Side-chain substitutions in a minibinder against RimM

The target is ribosome maturation factor RimM from Campylobacterales.

Target sequence: MQSPQELLFIATVGRSVGLRGENRLVLETDFPAQFVKGAVFTTQKNGTLEVESYRHGAGTIKFVGIDTPEAAKKITNTQLFTTVEASKAHLKLKKNEHFWFDVIGCEVYEGDVLLGSVEEIERIAITDYLIVATHPDLVAKALPKSFLIPYIDHYIRSCDTQTKRIDVVGGMDLLEAS

Starting binder sequence: MSRSRRDLFEQLYRMFRHLFADELNDEQFEAYAESLREAVMRSPRRRRYRGAGVFPSSTSEDDLERLLRDFRV

Predicted structure:
């Protein structure tokens, strides 16, 4: 069963822009298309903001009820959140794309060897890296407690978020070099 | 994320030293490593994220050059 209300940090409201209550929007999501008219997001103080319009190219957003520079200034630095449930319901993934929240927790196998589990994901420059917590049996053999796998076809043979399993090649080599 | 930026850099440094030992001389590698260090230190936003990103589809079998390109000076 899915976690019912896991919050995902997706943007910060920036400074006031113009005379009609618009703000800059600093994105923390790969999905800017979710900022459509009528979308409602929660804030860090459990309030809500409803989108009136969003201009991705300009990086500016207008919220319902925020109609003056003074009102826009008061919401500067507000953090916006969505949920895992909303993301799954409204966002479309391309073939072979996975949400990071579905990949965290996957077990990483090389053949029949369980190397560990995905603890975190980092994007460094244009490449995503799995941060793998090394399986305790391997740690007991003096291998590192964690290691990185670049999420690229050289290493990743398959990722199945339904079975929570990632099959890799060259993973033990990366672990030993860590 | 609970990982320090220094620990992340050190793991990447060792991995890339291992992967590219035969492609880069020491001078080239240290220039590459400085670019890597800067990239690691400049990506703090992802540490606050809990799964909001997506992995793109990949079709390349020879994408180790992609890793090298990320940090080429």
């Amino acid at each position: 069963m899915q976690s019912p209300q896991e919050l995902l940090f997706i943007a910060t409201v920036g400074r006031s822009v113009g005379l009609r209550g618009e703000n800059r929007l600093v994105l923390e999501t790969d999905f800017p298309a979710q900022f459509v008219k009528g979308a409602v997001f929660t804030t860090q103080k459990n309030g809500t903001l409803e989108v009136e319009s969003y201009r991705h190219g300009a990086g500016t957003i207008k919220f319902v009820g925020i109609d003056t520079p003074e009102a826009a200034k008061k919401i500067t630095n507000t953090q916006l959140f969505t949920t895992v449930e909303a993301s799954k319901a409204h966002l479309k993934l391309k073939k072979n794309e996975h949400f990071w929240f579905d990949v965290i927790g996957c077990e990483v196998y090389e053949g029949d060897v369980l190397l560990g589990s995905v603890e975190e994901i980092e994007r460094i420059a244009i490449t995503d890296y799995l941060i793998v917590a090394t399986h305790p049996d391997l740690v007991a053999k003096a291998l590192p407690k964690s290691f990185l796998i670049p999420y690229i076809d050289h290493y990743i043979r398959s990722c199945d978020t339904q079975t929570k399993r990632i099959d890799v090649v060259g993973g033990m080599d990366l672990l030993e070099a860590s | 994320m609970s990982r320090s930026r220094r620990d992340l850099f050190e793991q990447l440094y060792r991995m890339f030293r291992h992967l590219f030992a035969d492609e880069l001389n020491d001078e080239q590698f240290e220039a590459y490593a400085e670019s890597l260090r800067e990239a690691v230190m400049r990506s703090p936003r992802r540490r606050r994220y809990r799964g909001a990103g997506v992995f793109p589809s990949s079709t390349s079998e020879d994408d180790l050059e992609r890793l090298l390109r990320d940090f080429r000076v």

All structures and changes in binding described here come from a computational model that judges predicted interfaces, and none is measured.

The first variant changes A to I at position 39, R to D at 46, P to H at 56 and S to K at 58, and is predicted to be neutral. Binder loop position 46 gives up a salt bridge with target D30 and lies against target F9 instead. In the binder's strand, H56 gains hydrogen bonds to target Y151 and D153, while position 58 loses its bond to D153. Gains and losses may cancel. The starting design remains the template, the best design so far, on which the next variant is built.

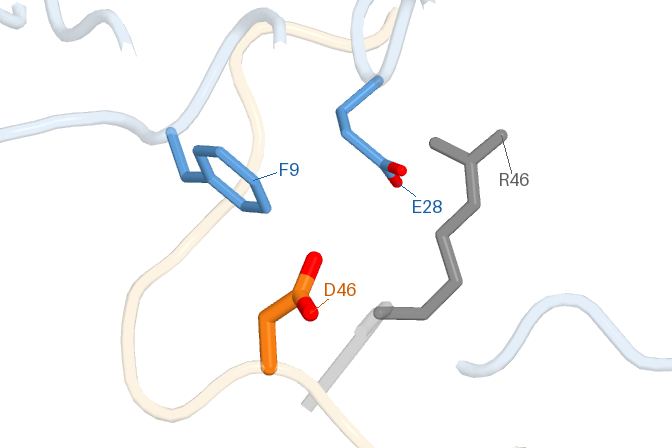
R to D at position 46 near target F9 and E28, with the old binder overlaid on the new pose, the old side chain gray, the new one orange and target residues blue. Only one of the repeated predictions is pictured each time, with dashes for its possible hydrogen bonds; a bond that most other predictions lack is treated as absent in the text.

Changing L to K at position 12, R to S at 50, S to I at 60 and D to A at 70 is predicted to be severely damaging. The model cannot place this binder reliably, so its new contacts are unknown. In the template, L12 in the first helix rests against target Y129 and L148, and D70 hydrogen-bonds to target T127. Putting a charge on that hydrophobic patch and removing the bond are both plausible costs.

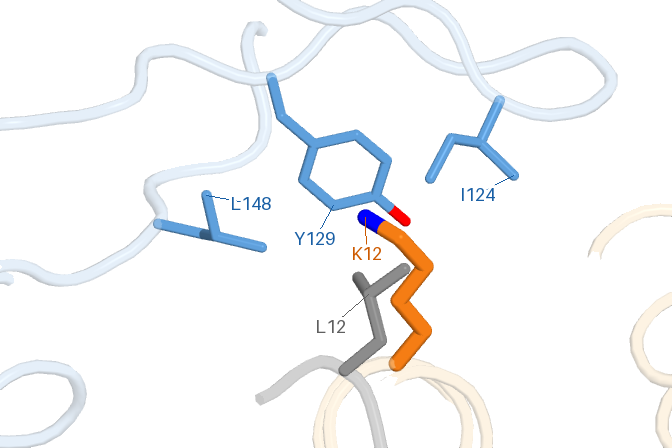
L to K at position 12, with target I124, Y129 and L148.

A variant with P to R at position 56 and T to L at 59 ranks higher. The contacts offer little explanation: R56 sits near the like charge of target R123, and L59 only grazes target D153, as threonine did. Elsewhere, binder R47 gains contact with target F9. Both substitutions enter the template.

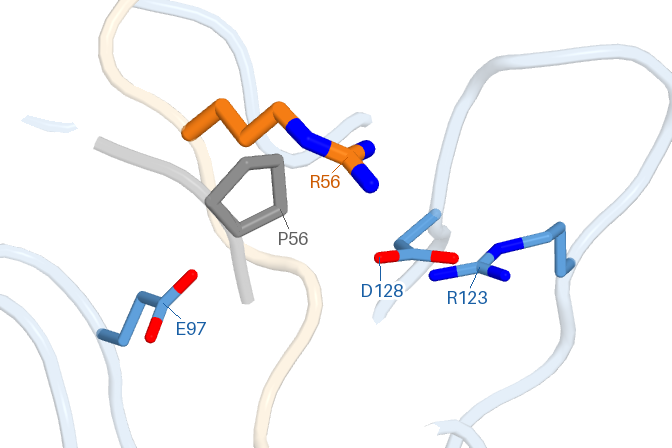
P to R at position 56, with target E97, R123 and D128.

Replacing D with H at both positions 63 and 70 is predicted to be harmful. H63 escapes the like charge of target D153 but loses the aspartate's hydrogen bonds to the target backbone, bonding to H154 in another way. H70 still bonds to target T127. The salt bridge from binder R5 to target E122 also disappears, so the cost may be partly indirect.

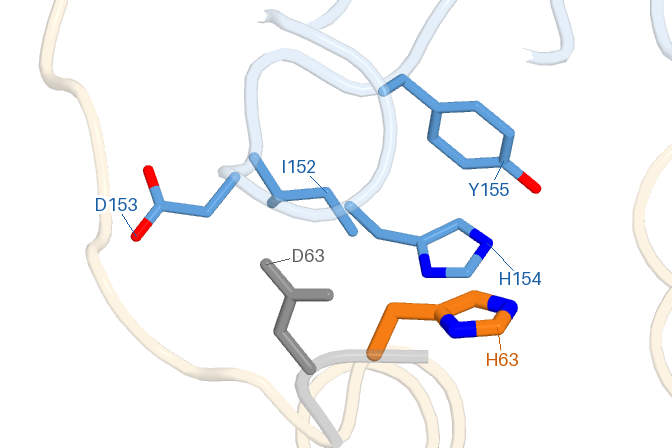
D to H at position 63, with target I152, D153, H154 and Y155.

The next variant carries Y to I at position 49, A to V at 52, L to H at 64 and L to E at 67, and is expected to be a weaker binder. I49 and V52 find hydrophobic partners around target L8. In the third helix, however, E67 hydrogen-bonds to target T127 and abandons the leucine's contacts with target P150 and I152. Polar bonds may be a poor exchange for that nonpolar packing.

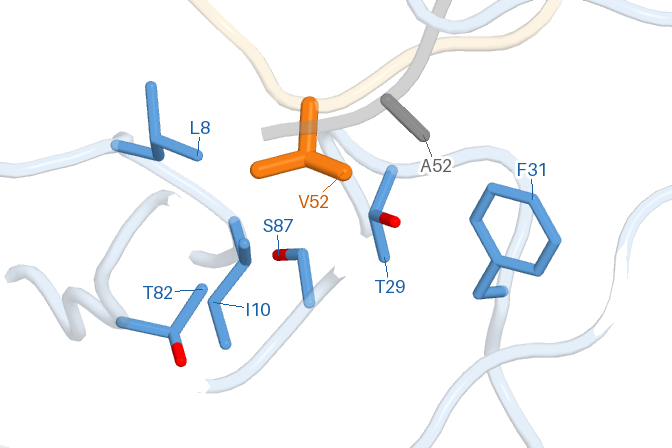
A to V at position 52, with the old binder overlaid, among target L8, I10, T29, F31, T82 and S87.

Substituting M to E at position 15, R to H at 46, Y to A at 49 and D to W at 63 gives a design that ranks far lower. In the first helix, M15 spans target Y129, L148, P150 and L174, whereas glutamate reaches only L174, probably because a carboxylate suits this oily surface poorly. A49 loses the tyrosine's contacts with target L7 and L8, and W63 lacks the aspartate's hydrogen bonds.

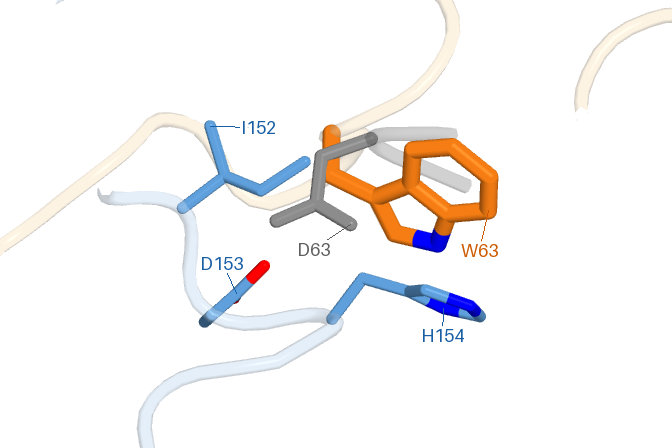
D to W at position 63, with target I152, D153 and H154.

Together, L to I at position 19, G to R at 51, V to I at 54 and L to I at 64 are predicted to be harmless. I19 meets target Y155 and L174, and the backbone of I54 bonds to target D30, W100 and R123. However, R51 approaches the positive target R123, and binder L8 loses target L148. The added contacts bring no net gain, and the template stays.

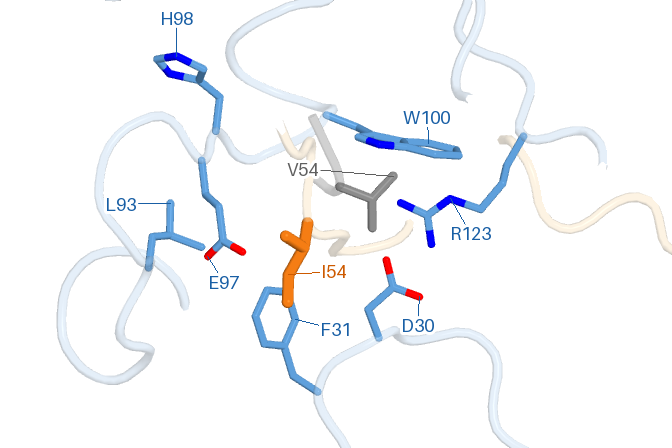
V to I at position 54, with target D30, F31, L93, E97, H98, W100 and R123.

The combination of H to N at position 18, G to T at 53, S to H at 57 and L to F at 67 is predicted to be deleterious. T53 and H57 add backbone hydrogen bonds, but N18 loses the histidine's bond to target D173, and F67 makes no lasting contact. Binder M15 also leaves target Y129 and P150. Weaker anchoring of the helices may outweigh the gains.

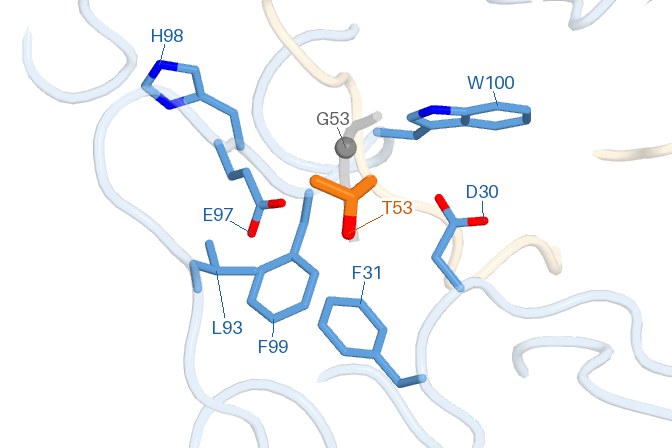
G to T at position 53, with target D30, F31, L93, E97, H98, F99 and W100.

With F to M at position 16, R to P at 46, F to M at 55 and L to N at 64, the design ranks about level with the template. M16 keeps contact with target Y129. In the strand, M55 fills most of the phenylalanine's pocket, formed by target W100, V103, I121, D128 and Y151, suggesting that an aromatic ring is dispensable there. P46 touches target F9, and N64 hydrogen-bonds to target Y155.

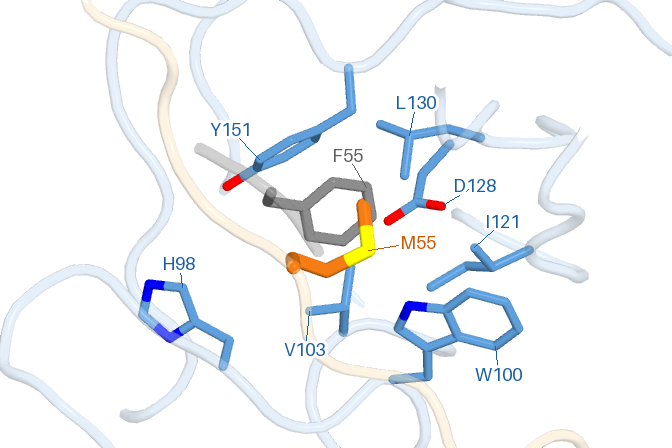
F to M at position 55, with target H98, W100, V103, I121, D128, L130 and Y151.

Changing M to V at position 1 and R to Y at 47 is predicted to be tolerated, without benefit. The binder's first residue remains at the fringe of the interface, and loop position 47 trades one aromatic partner, target F9, for another, W100.

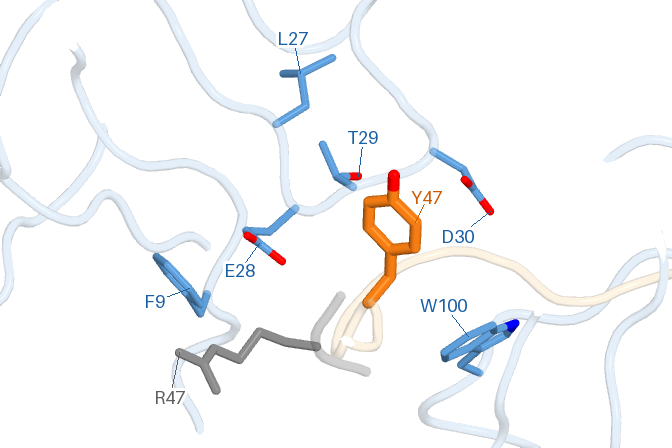
R to Y at position 47, with target F9, L27, E28, T29, D30 and W100.

A variant combining R to E at position 14, A to L at 39, L to Y at 64 and D to E at 70 ranks lower. L39 gains target I124 and A125, and E70 keeps the bond to target T127, while E14 loses target S178. Possibly more important, the unchanged binder F55 loses contact with target W100, V103 and I121.

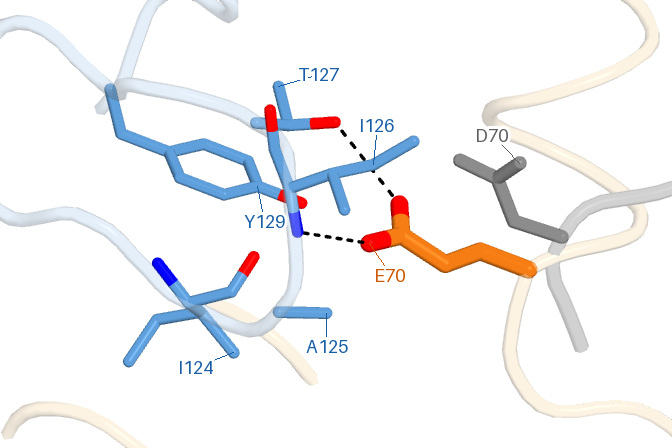
D to E at position 70, with target I124, A125, I126, T127 and Y129.

Introducing R to M at position 5, V to T at 40, A to K at 52 and F to V at 55 is predicted to be damaging. M5 cannot form the salt bridge to target E122, T40 draws away from target I124, and K52 loses the alanine's fit against target F31 and F99. The small V55 stays in the pocket but no longer reaches target V103 or L130. Any of these losses could contribute.

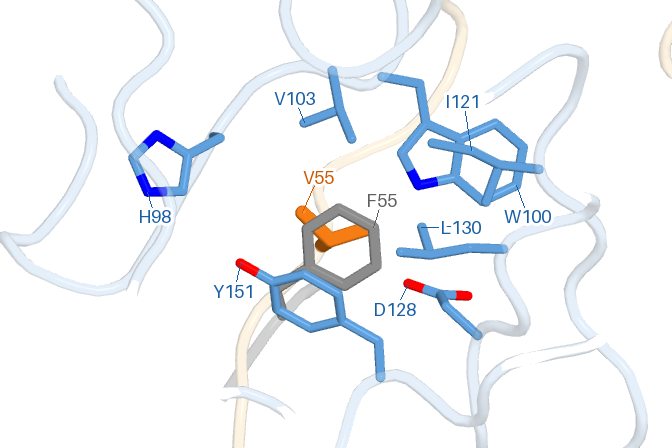
F to V at position 55, with target H98, W100, V103, I121, D128, L130 and Y151.

The pair R to I at position 47 and F to L at 71 is expected to make a weaker binder. I47 preserves the contact with target F9, but near the binder's C terminus L71 loses the phenylalanine's hold on target I124 and A125. Binder V40 also leaves target I124, so the larger ring may help organize this patch.

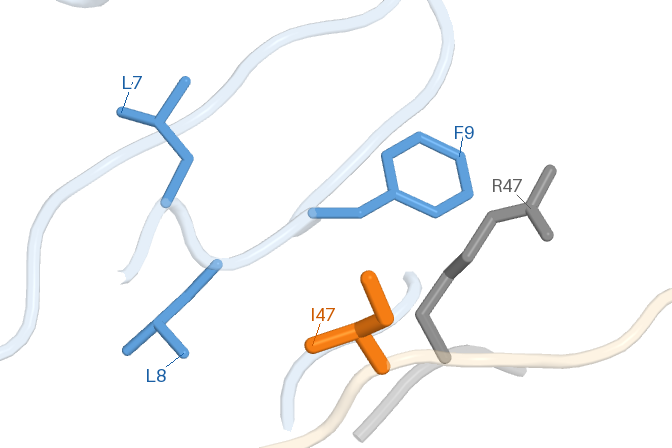
R to I at position 47, with target L7, L8 and F9.

Changing M to H at position 15, S to T at 43, F to Y at 55 and L to K at 64 is predicted to be strongly deleterious. H15, like the earlier glutamate, retains only target L174. Y55 leaves the pocket for target E97, perhaps because its hydroxyl is hard to bury, and K64 loses target H154. T43 remains peripheral. Two hydrophobic anchors are disrupted at once, so their costs cannot be separated.

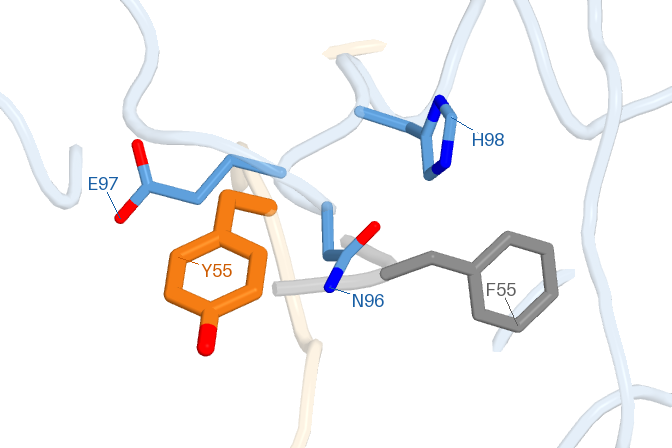
F to Y at position 55, with the old binder overlaid, near target N96, E97 and H98.

The substitutions G to I at position 53 and V to I at 54 are predicted to be neutral. I53 lies against target D30 and W100, and I54 reaches target F31 and E97, while binder R47 loses target F9. This loop seems to accept extra bulk without profiting from it.

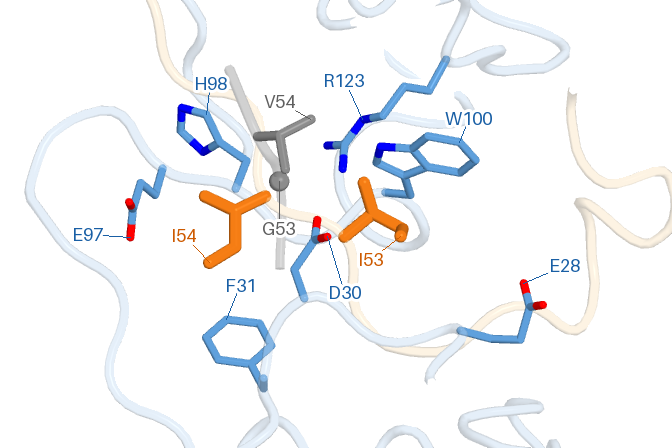
V to I at position 54 and G to I at 53, with target E28, D30, F31, E97, H98, W100 and R123.

A variant with G to Y at position 51, V to Y at 54, F to I at 55 and S to N at 57 ranks about the same as the template. Both tyrosines contact target D30, and N57 hydrogen-bonds to target D153. I55 retains target I121, D128 and Y151 but loses W100, V103 and L130. The new surface contacts may compensate for a less completely filled pocket.

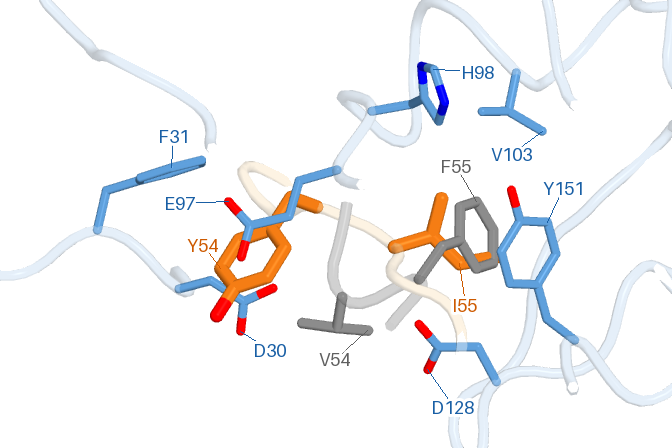
F to I at position 55 and V to Y at 54, with target D30, F31, E97, H98, V103, D128 and Y151.

Combining S to R at position 4, F to R at 55, S to I at 57 and L to P at 64 is predicted to be advantageous. The pose shifts, and I57 takes over the pocket, contacting target W100, I121, D128 and Y151 and pairing its backbone with target H98. R55 now forms salt bridges with target E28 and D30. R4 replaces binder R5 as a partner of target E122, and P64 rests against target H154 and Y155. The gain plausibly comes from keeping the pocket occupied while adding complementary charges, although no substitution is tested alone. All four are carried forward.

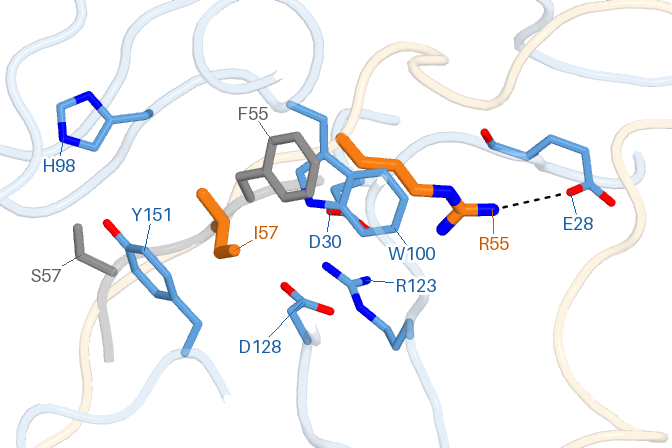
F to R at position 55 and S to I at 57, with the old binder overlaid, among target E28, D30, H98, W100, R123, D128 and Y151.

This last variant is the best design overall and ranks far higher than the start, with a confidently predicted interface. It carries R4, R55, R56, I57, L59 and P64. In its shifted pose, the two earlier substitutions have clearer roles: R56 forms a salt bridge with target E97, and L59 nestles among target Y151, I152 and I156.

Final binder sequence: MSRRRRDLFEQLYRMFRHLFADELNDEQFEAYAESLREAVMRSPRRRRYRGAGVRRISLSEDDPERLLRDFRV

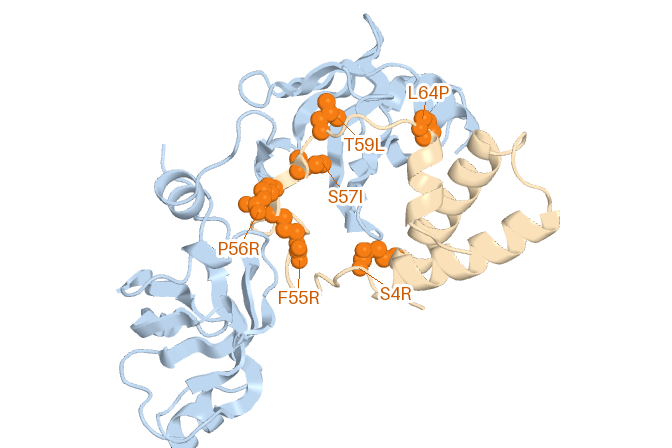
The whole final complex, with the target pale blue, the binder pale orange and side chains that differ from the start as orange spheres.

For this target, the predictions favor a binder strand that pairs with the backbone at target H98 and places a nonpolar side chain in the pocket bounded by target W100, I121 and Y151. Position 55 supplies it in the starting pose, and I57 in the shifted one. Around this core, they favor arginines facing target E28, D30, E97 and E122, here at binder positions 55, 56 and 4.

The helices appear to need hydrophobic L8, L12 and M15 against the target surface around Y129 and L148, with L67 against target P150 and F71 near the terminus against target I124 and A125. Binder H18 and D70 provide hydrogen bonds to target D173 and T127. The predictions argue against polar or charged residues at positions 12, 15 and 67, tyrosine at the pocket position, and replacing D63, D70 or F71, though each was changed only alongside other substitutions. Added bulk at positions 51, 53 and 54 brings no predicted gain in the combinations tried.